Changing a minibinder against yeast YPL276W, residue by residue

The target was the putative uncharacterized protein YPL276W from Saccharomyces cerevisiae, possibly a single domain of it: MSKGKVLLVLYEGGKHAEEQEKLLGCIENELGIRNFIEEQGYELVTTIDKDPEPTSTVDRELKDAEIVITTPFFPAYISRNRIAEAPNLKLCVTAGVGSDHVDLEAANERKITVTEVTGSNVVSVAEHVMATILVLIRNYNGGHQ

The starting design was a minibinder of 93 residues: GEFEIPVKDLPPPERIRLLLILRVLGRKRGIEILEIKREDEDGPGIARVKQKNAKDDDEFYEVYEEALEELEKSKEKEKELIREVLEEFFEEN

Here is the predicted structure of the unmutated complex.
């Protein structure tokens, strides 16, 4: 009997995972956390199948999960409907920058903690810079009108 | 100018991450990445990057090498931070 379930949604590394043991963000390497999770008495469930809602593996496995871990470069959308179907969900972790894939209003209503972690401030800045550049370009062109 | 960088050793999500890092680091040096053309998965594993303001090929490739280093550093740090968040959760529950 486990204390709870951690759902980890990652991309399929394939051949790259066979050649690169330190490619931690792919599903084959599980962020290197399986033993750590299981030593705490939790079950770790992993999947690449996040779409379409509501019939994916994410939809099935999130229903009794306490923790879901996602990445911004292969986002599993933690929508209002998915949150409503997940009464045990307490923590959403993004392995990287961003929470646009999480319905923050729904998470707050359910008192679900939403946390982002990134090993690179450069990636965080890159994402904000790109969004700002697109807005400025559109507004600059529109402002001439 | 236009430059070629190898991406064959990176799965598509990591290619996206590398290219974002490249844009940020380039901008810090005054190098503007104007366009990136990537081959299909079955292609030669080369991204063609159009940029301006790099003083020479060496300056551009120096930024590329820095981007690769930053990518590797971010992976290890992310693992460490995730474990810290989970440790706090497990201690509270």
């Amino acid at each position: 009997m486990s204390k709870g379930k951690v759902l980890l949604v990652l991309y399929e590394g394939g051949k790259h995972a066979e050649e690169q043991e330190k490619l931690l963000g792919c599903i084959e390497n599980e962020l290197g956390i399986r033993n750590f999770i299981e030593e705490q008495g939790y079950e770790l469930v992993t999947t690449i199948d996040k779409d379409p809602e509501p019939t994916s593996t994410v939809d099935r496995e999130l229903k009794d999960a306490e923790i879901v871990i996602t990445t911004p470069f292969f986002p599993a959308y933690i929508s209002r409907n998915r949150i409503a179907e997940a009464p045990n969900l307490k923590l959403c972790v993004t392995a990287g920058v961003g929470s646009d894939h999480v319905d923050l209003e729904a998470a707050n209503e359910r008192k679900i903690t939403v946390t982002e972690v990134t090993g690179s401030n450069v990636v965080s800045v890159a994402e904000h810079v790109m969004a700002t550049i697109l807005v400025l370009i559109r507004n600059y062109n529109g402002g001439h009108q | 100018g236009e430059f070629e960088i190898p991406v064959k050793d990176l799965p598509p999500p990591e290619r996206i991450r590398l290219l974002l890092i490249l844009r940020v680091l380039g901008r810090k040096r005054g190098i503007e990445i104007l366009e990136i053309k990537r081959e299909d998965e079955d292609g030669p594993g080369i991204a063609r990057v159009k940029q301006k303001n790099a003083k020479d090929d060496d300056e551009f490739y120096e930024v590329y090498e820095e981007a690769l280093e930053e990518l590797e550093k971010s992976k290890e740090k992310e693992k460490e931070l995730i474990r810290e968040v989970l440790e706090e959760f497990f201690e509270e529950n």

The binder met the target along a loop and two helices. The loop and the start of the first helix lay against target Y11, H16, Q20 and L23, and that helix continued across target F73, V122, V123 and A126. The second helix ran from target S120, past V117, to a largely hydrophobic patch around target F36, Y42 and I67.

Nothing was tested at the bench: all structures and effects on binding were computed. Each trial was built on and compared with the best design so far, called the reference.

The first trial was V85->E, in the second helix, where the valine rested on target T115. Next to the reference, the variant was predicted to bind about equally well, so it was not kept. The glutamate could not be placed reliably, but the result suggested that the valine was not essential.

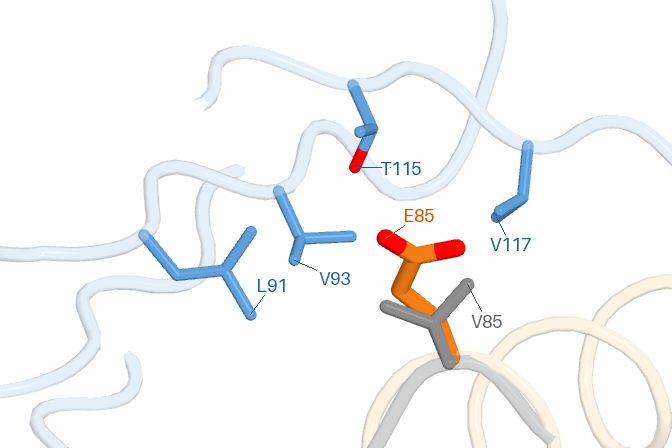
V85->E near target L91, V93, T115 and V117, with the old side chain in gray, the new one in orange and target residues in blue. Throughout, dashed lines are the polar contacts of just the one model drawn; the text counts only contacts that most of the models share.

R23->A removed a first-helix arginine that had no consistent contact with the target. The predicted affinity seemed about the same, and the reference stood. The alanine just grazed target I133. Binder P13 and I16 found extra contacts while binder I82 lost target A95, shifts that apparently added up to little.

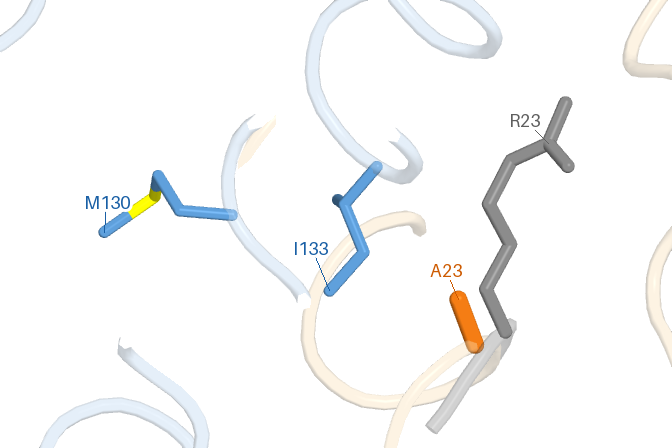
R23->A beside target M130 and I133.

The third trial combined V24->M, K55->E and V85->K. Binder V24 touched target V122, binder V85 touched target T115, and the loop lysine had no regular target partner. The changes probably left the modelled hold looser, and were dropped. None of the new side chains had a dependable position, and no single change could be blamed.

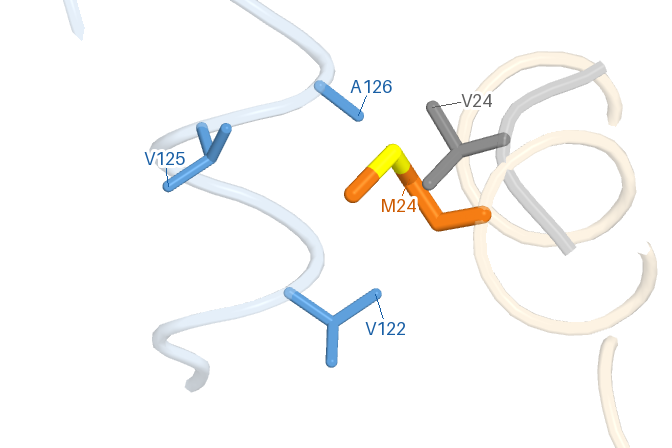
V24->M with target V122, V125 and A126.

R17->L replaced a first-helix arginine that leaned on target F73. With this change the predicted interaction was reinforced, and the variant became the reference. The leucine kept target F73 and also reached target V123, A126 and E127, while some neighbouring contacts shifted. A compact hydrophobic side chain likely suited this mostly nonpolar spot better than a long charged one, which is costly to take out of water.

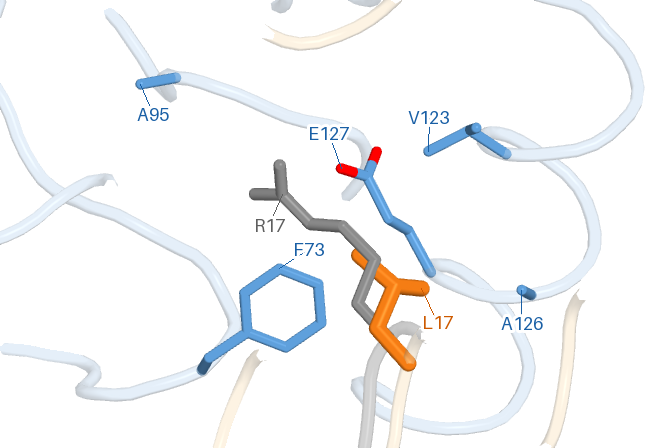
R17->L among target F73, V123, A126 and E127.

Next came L10->Y, E14->W and S74->Y together. Binder L10 touched target L23. Binder E14 lay against target L24 and hydrogen bonded to target Y11 and the G25 backbone. Binder S74 bonded to the backbone of target G119 and touched target V123. In predicted binding, the variant was severely impaired, and it was discarded. Where the new rings sat was uncertain. Lost hydrogen bonds and crowding were plausible causes, though the three effects could not be separated.

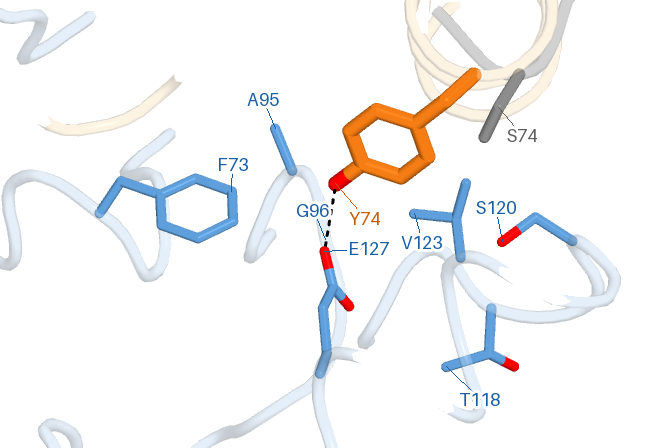
S74->Y with target F73, T118, S120 and V123.

P11->W altered a loop proline nestled against target Y11, H16 and L24. I'd call it a loser for predicted binding, and the proline stayed. The tryptophan spread further, reaching target G13, L23, G25 and C26 and bonding to the backbone of target E12. However, binder E14 lost its hydrogen bond to target Y11. The large ring may have gained surface by disturbing a better arrangement next door.

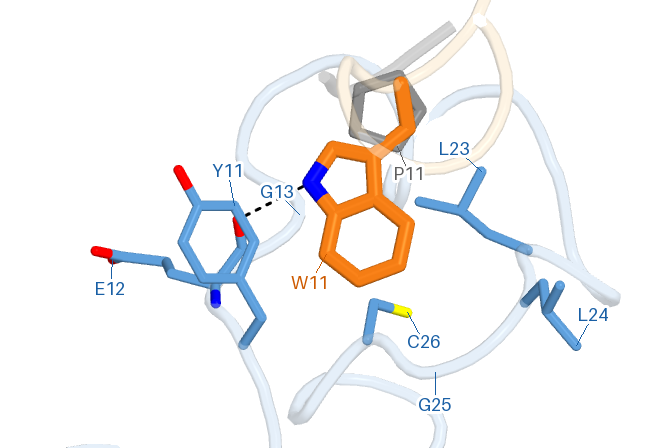
P11->W with target Y11, E12, L23, L24 and G25.

E78->S shortened a second-helix glutamate that touched target T118 and sat near the like charge of target E127. Compared with the reference, the variant was predicted to bind worse, and it was set aside. The serine's placement was unresolved. Removing a repulsion might have been expected to help, so perhaps the glutamate's reach mattered more.

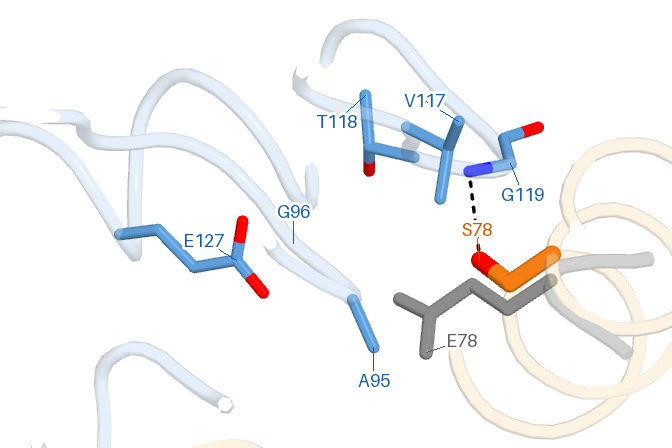
E78->S near target A95, G96, T118 and E127.

D9->Y changed a loop aspartate whose link to the target was a hydrogen bond from its backbone to target H16. The computed affinity appeared higher, and this became the reference, with L17 retained. The tyrosine preserved the backbone bond and added contacts with target Q20 and L23. Its ring likely covered surface that the aspartate had left unused.

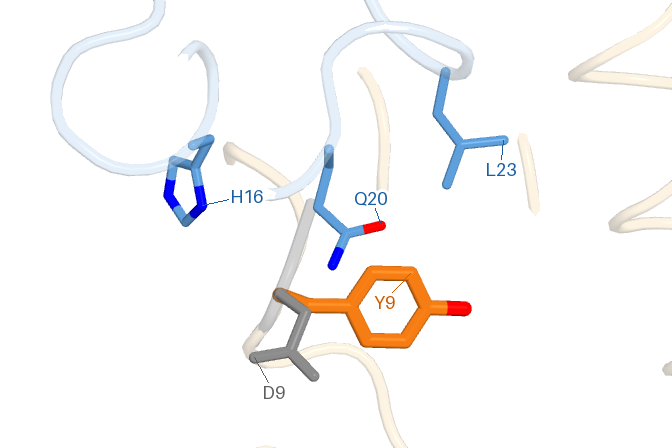
D9->Y beside target H16, Q20 and L23.

E87->I, late in the second helix, replaced a glutamate lying against target F36. It left the predicted hold about as it was, and was not adopted. The isoleucine met the same ring, and a few contacts moved elsewhere. Extra hydrophobicity apparently bought nothing here, perhaps because the glutamate's own carbons were enough.

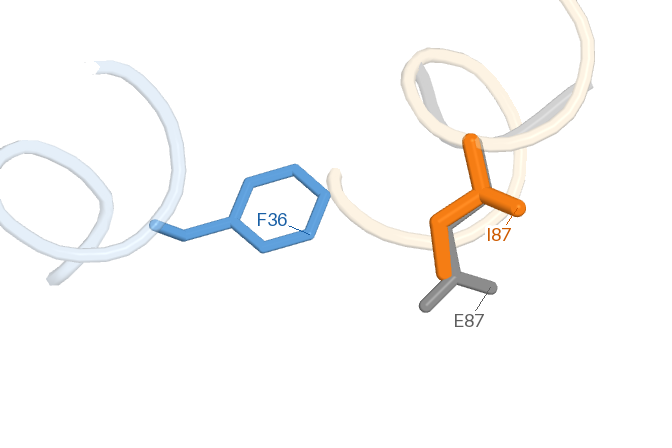
E87->I next to target F36.

I21->Y enlarged a first-helix residue in contact with target V123. The change undermined the modelled interaction, so the isoleucine remained. The tyrosine still touched target V123, but binder V24 lost target V122, and binder P11 and E14 lost target L24. Although other contacts formed, the bulkier ring may have nudged the helix into a poorer fit.

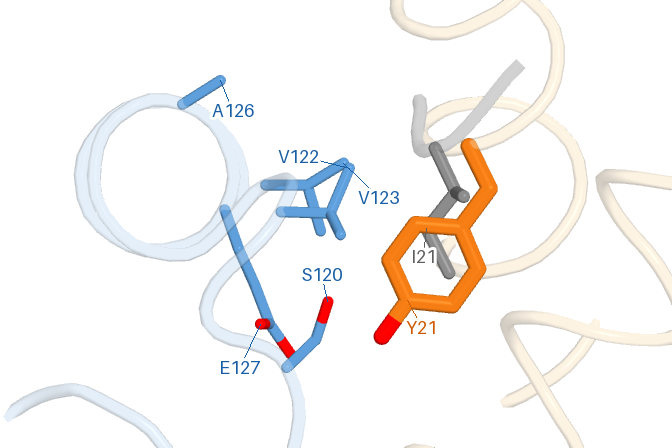
I21->Y with target S120, V122, V123 and A126.

L17->Y revisited the leucine that, in the current reference, sat against target F73 and A126. As for binding, the variant was predicted to be impaired, and the leucine was kept. The tyrosine touched target F73, V123 and E127, while binder L10 and L71 lost target L23 and the salt bridge from binder E72 to target K22 disappeared. With both arginine and tyrosine behind leucine, the position seemed to prefer a moderate size and no polar tip.

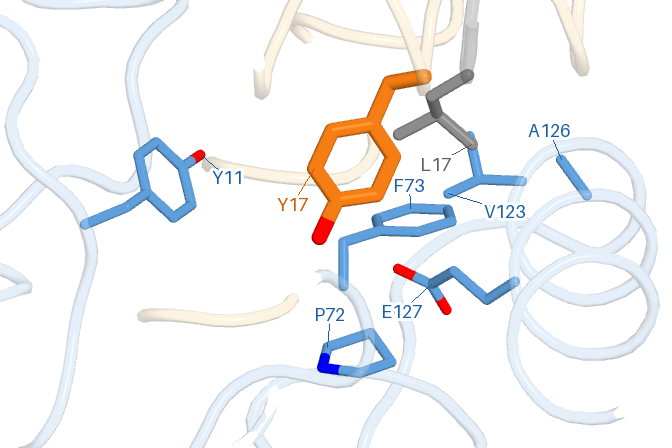
L17->Y among target F73, V123, A126 and E127.

K75->W swapped out a second-helix lysine that lay along target L23. I'd call this a heavy loser for predicted binding, and it went no further. No trustworthy placement emerged for the tryptophan. One possibility was that a rigid double ring could not fit where a slim, flexible chain had.

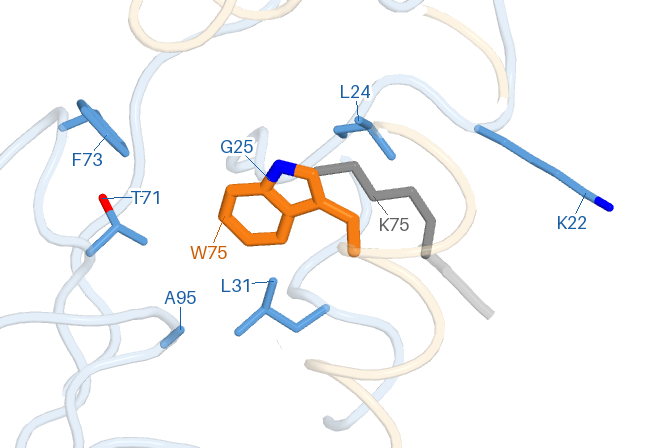
K75->W with target K22, L24, L31 and F73.

The thirteenth trial joined I16->M, D40->S and Q51->R. Binder I16, in the first helix, touched target M130, whereas binder D40 in a loop and Q51 in a strand had no lasting target contact. Next to the reference, the variant probably bound worse in the prediction, and it was not carried forward. The methionine still met target M130, and the other two stayed off the interface. Salt bridges appeared elsewhere as contacts with target L23 and V122 were lost, possibly a poor trade, but not one traceable to a single change.

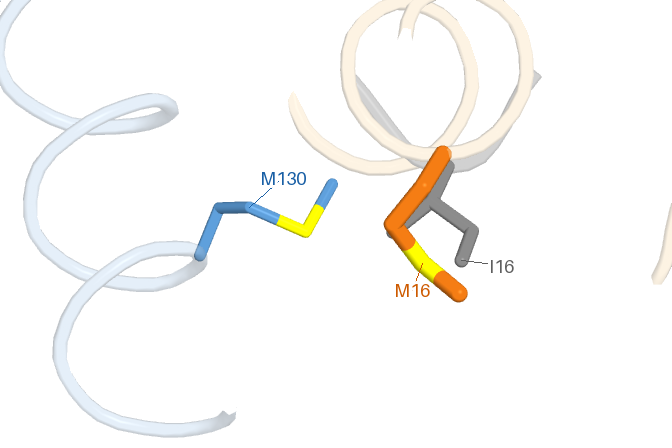
I16->M beside target M130.

D40->S was then tried with G45->L, in a strand, and E91->G, near the end of the second helix. None of the original residues consistently touched the target. The variant's predicted affinity came out higher, and all three changes entered the reference. The new residues made no regular target contact either, and binder S74 lost target G119, so the contacts did not explain the gain. An effect on the binder's own fold was conceivable, but no one change could be credited.

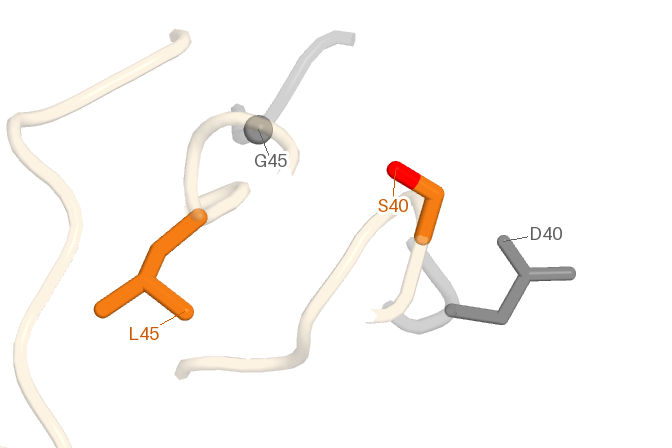
D40->S and G45->L, with the earlier binder overlaid on the variant's pose and no target residue near enough to draw.

Y9->P replaced the loop tyrosine, which now rested on target H16 and bonded through its backbone to target Q20. It left the predicted hold looser, and the tyrosine stayed. The proline made backbone hydrogen bonds with both target residues but no longer lay against H16, and binder E70 lost target S120 and V122. Since aspartate had also made a backbone bond, tyrosine's advantage over both likely came from its aromatic side chain.

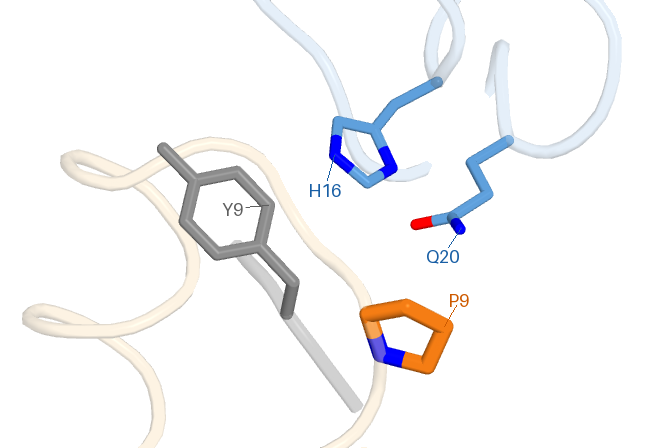
Y9->P with target H16 and Q20.

K8->P changed the neighbouring loop lysine, which touched target Q20. The computed interaction was essentially undisturbed, and the reference was retained. The proline had no persistent target contact. Binder E72 lost its salt bridge to target K22, while contacts formed with target L23, G119 and V122, so gains and losses may have balanced.

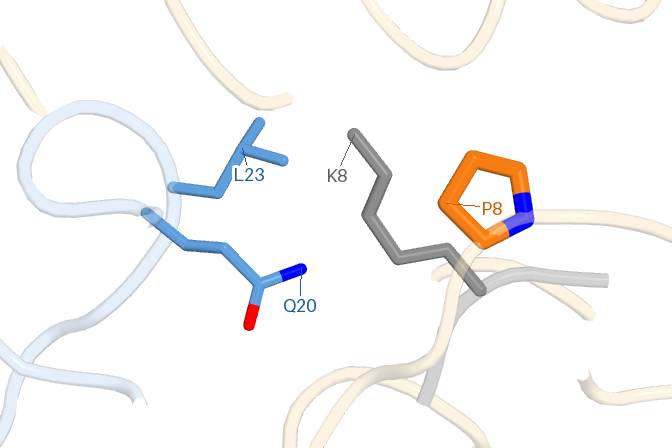
K8->P near target Q20 and L23.

The best design overall came from the fourteenth trial and carried D9->Y, R17->L, D40->S, G45->L and E91->G: GEFEIPVKYLPPPERILLLLILRVLGRKRGIEILEIKRESEDGPLIARVKQKNAKDDDEFYEVYEEALEELEKSKEKEKELIREVLEEFFGEN

It was predicted to bind far better than the starting design, with moderate confidence in the modelled interface.

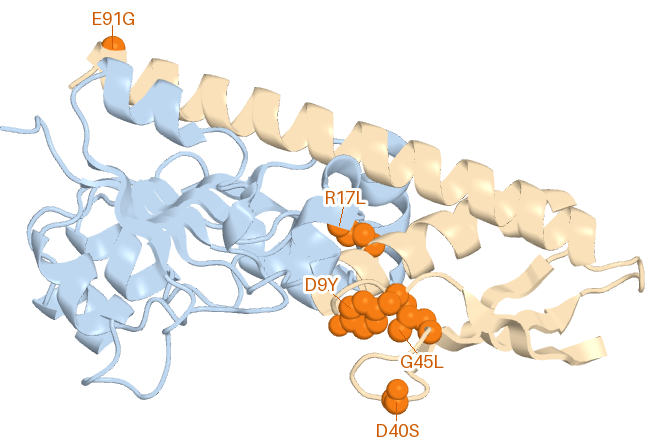
The whole final complex, with the target in pale blue, the binder in pale orange and side chains that differ from the start as orange spheres.

In the binder's loop, the predictions favored an aromatic residue at position 9, near target H16 and Q20, and proline over tryptophan at 11. In the first helix they favored medium-sized aliphatic side chains at 17 and 21, facing the surface around target V123. Binder E14 supplied hydrogen bonds to target Y11 and G25, though it was never changed alone. In the second helix, the long, flexible K75 and E78 were worth keeping, beside target L23 and A95 respectively. Binder L81, I82, L86, F89 and F90 covered the hydrophobic stretch from target V117 to F36, but were never varied.

The predictions argued against large rings at binder positions 11, 17, 21 and 75, serine at 78 and proline at 9, while single changes at 8, 23, 85 and 87 made little difference. Overall, they favored nonpolar contact sized to the available space, and a side chain that touched more of the target was not always an improvement.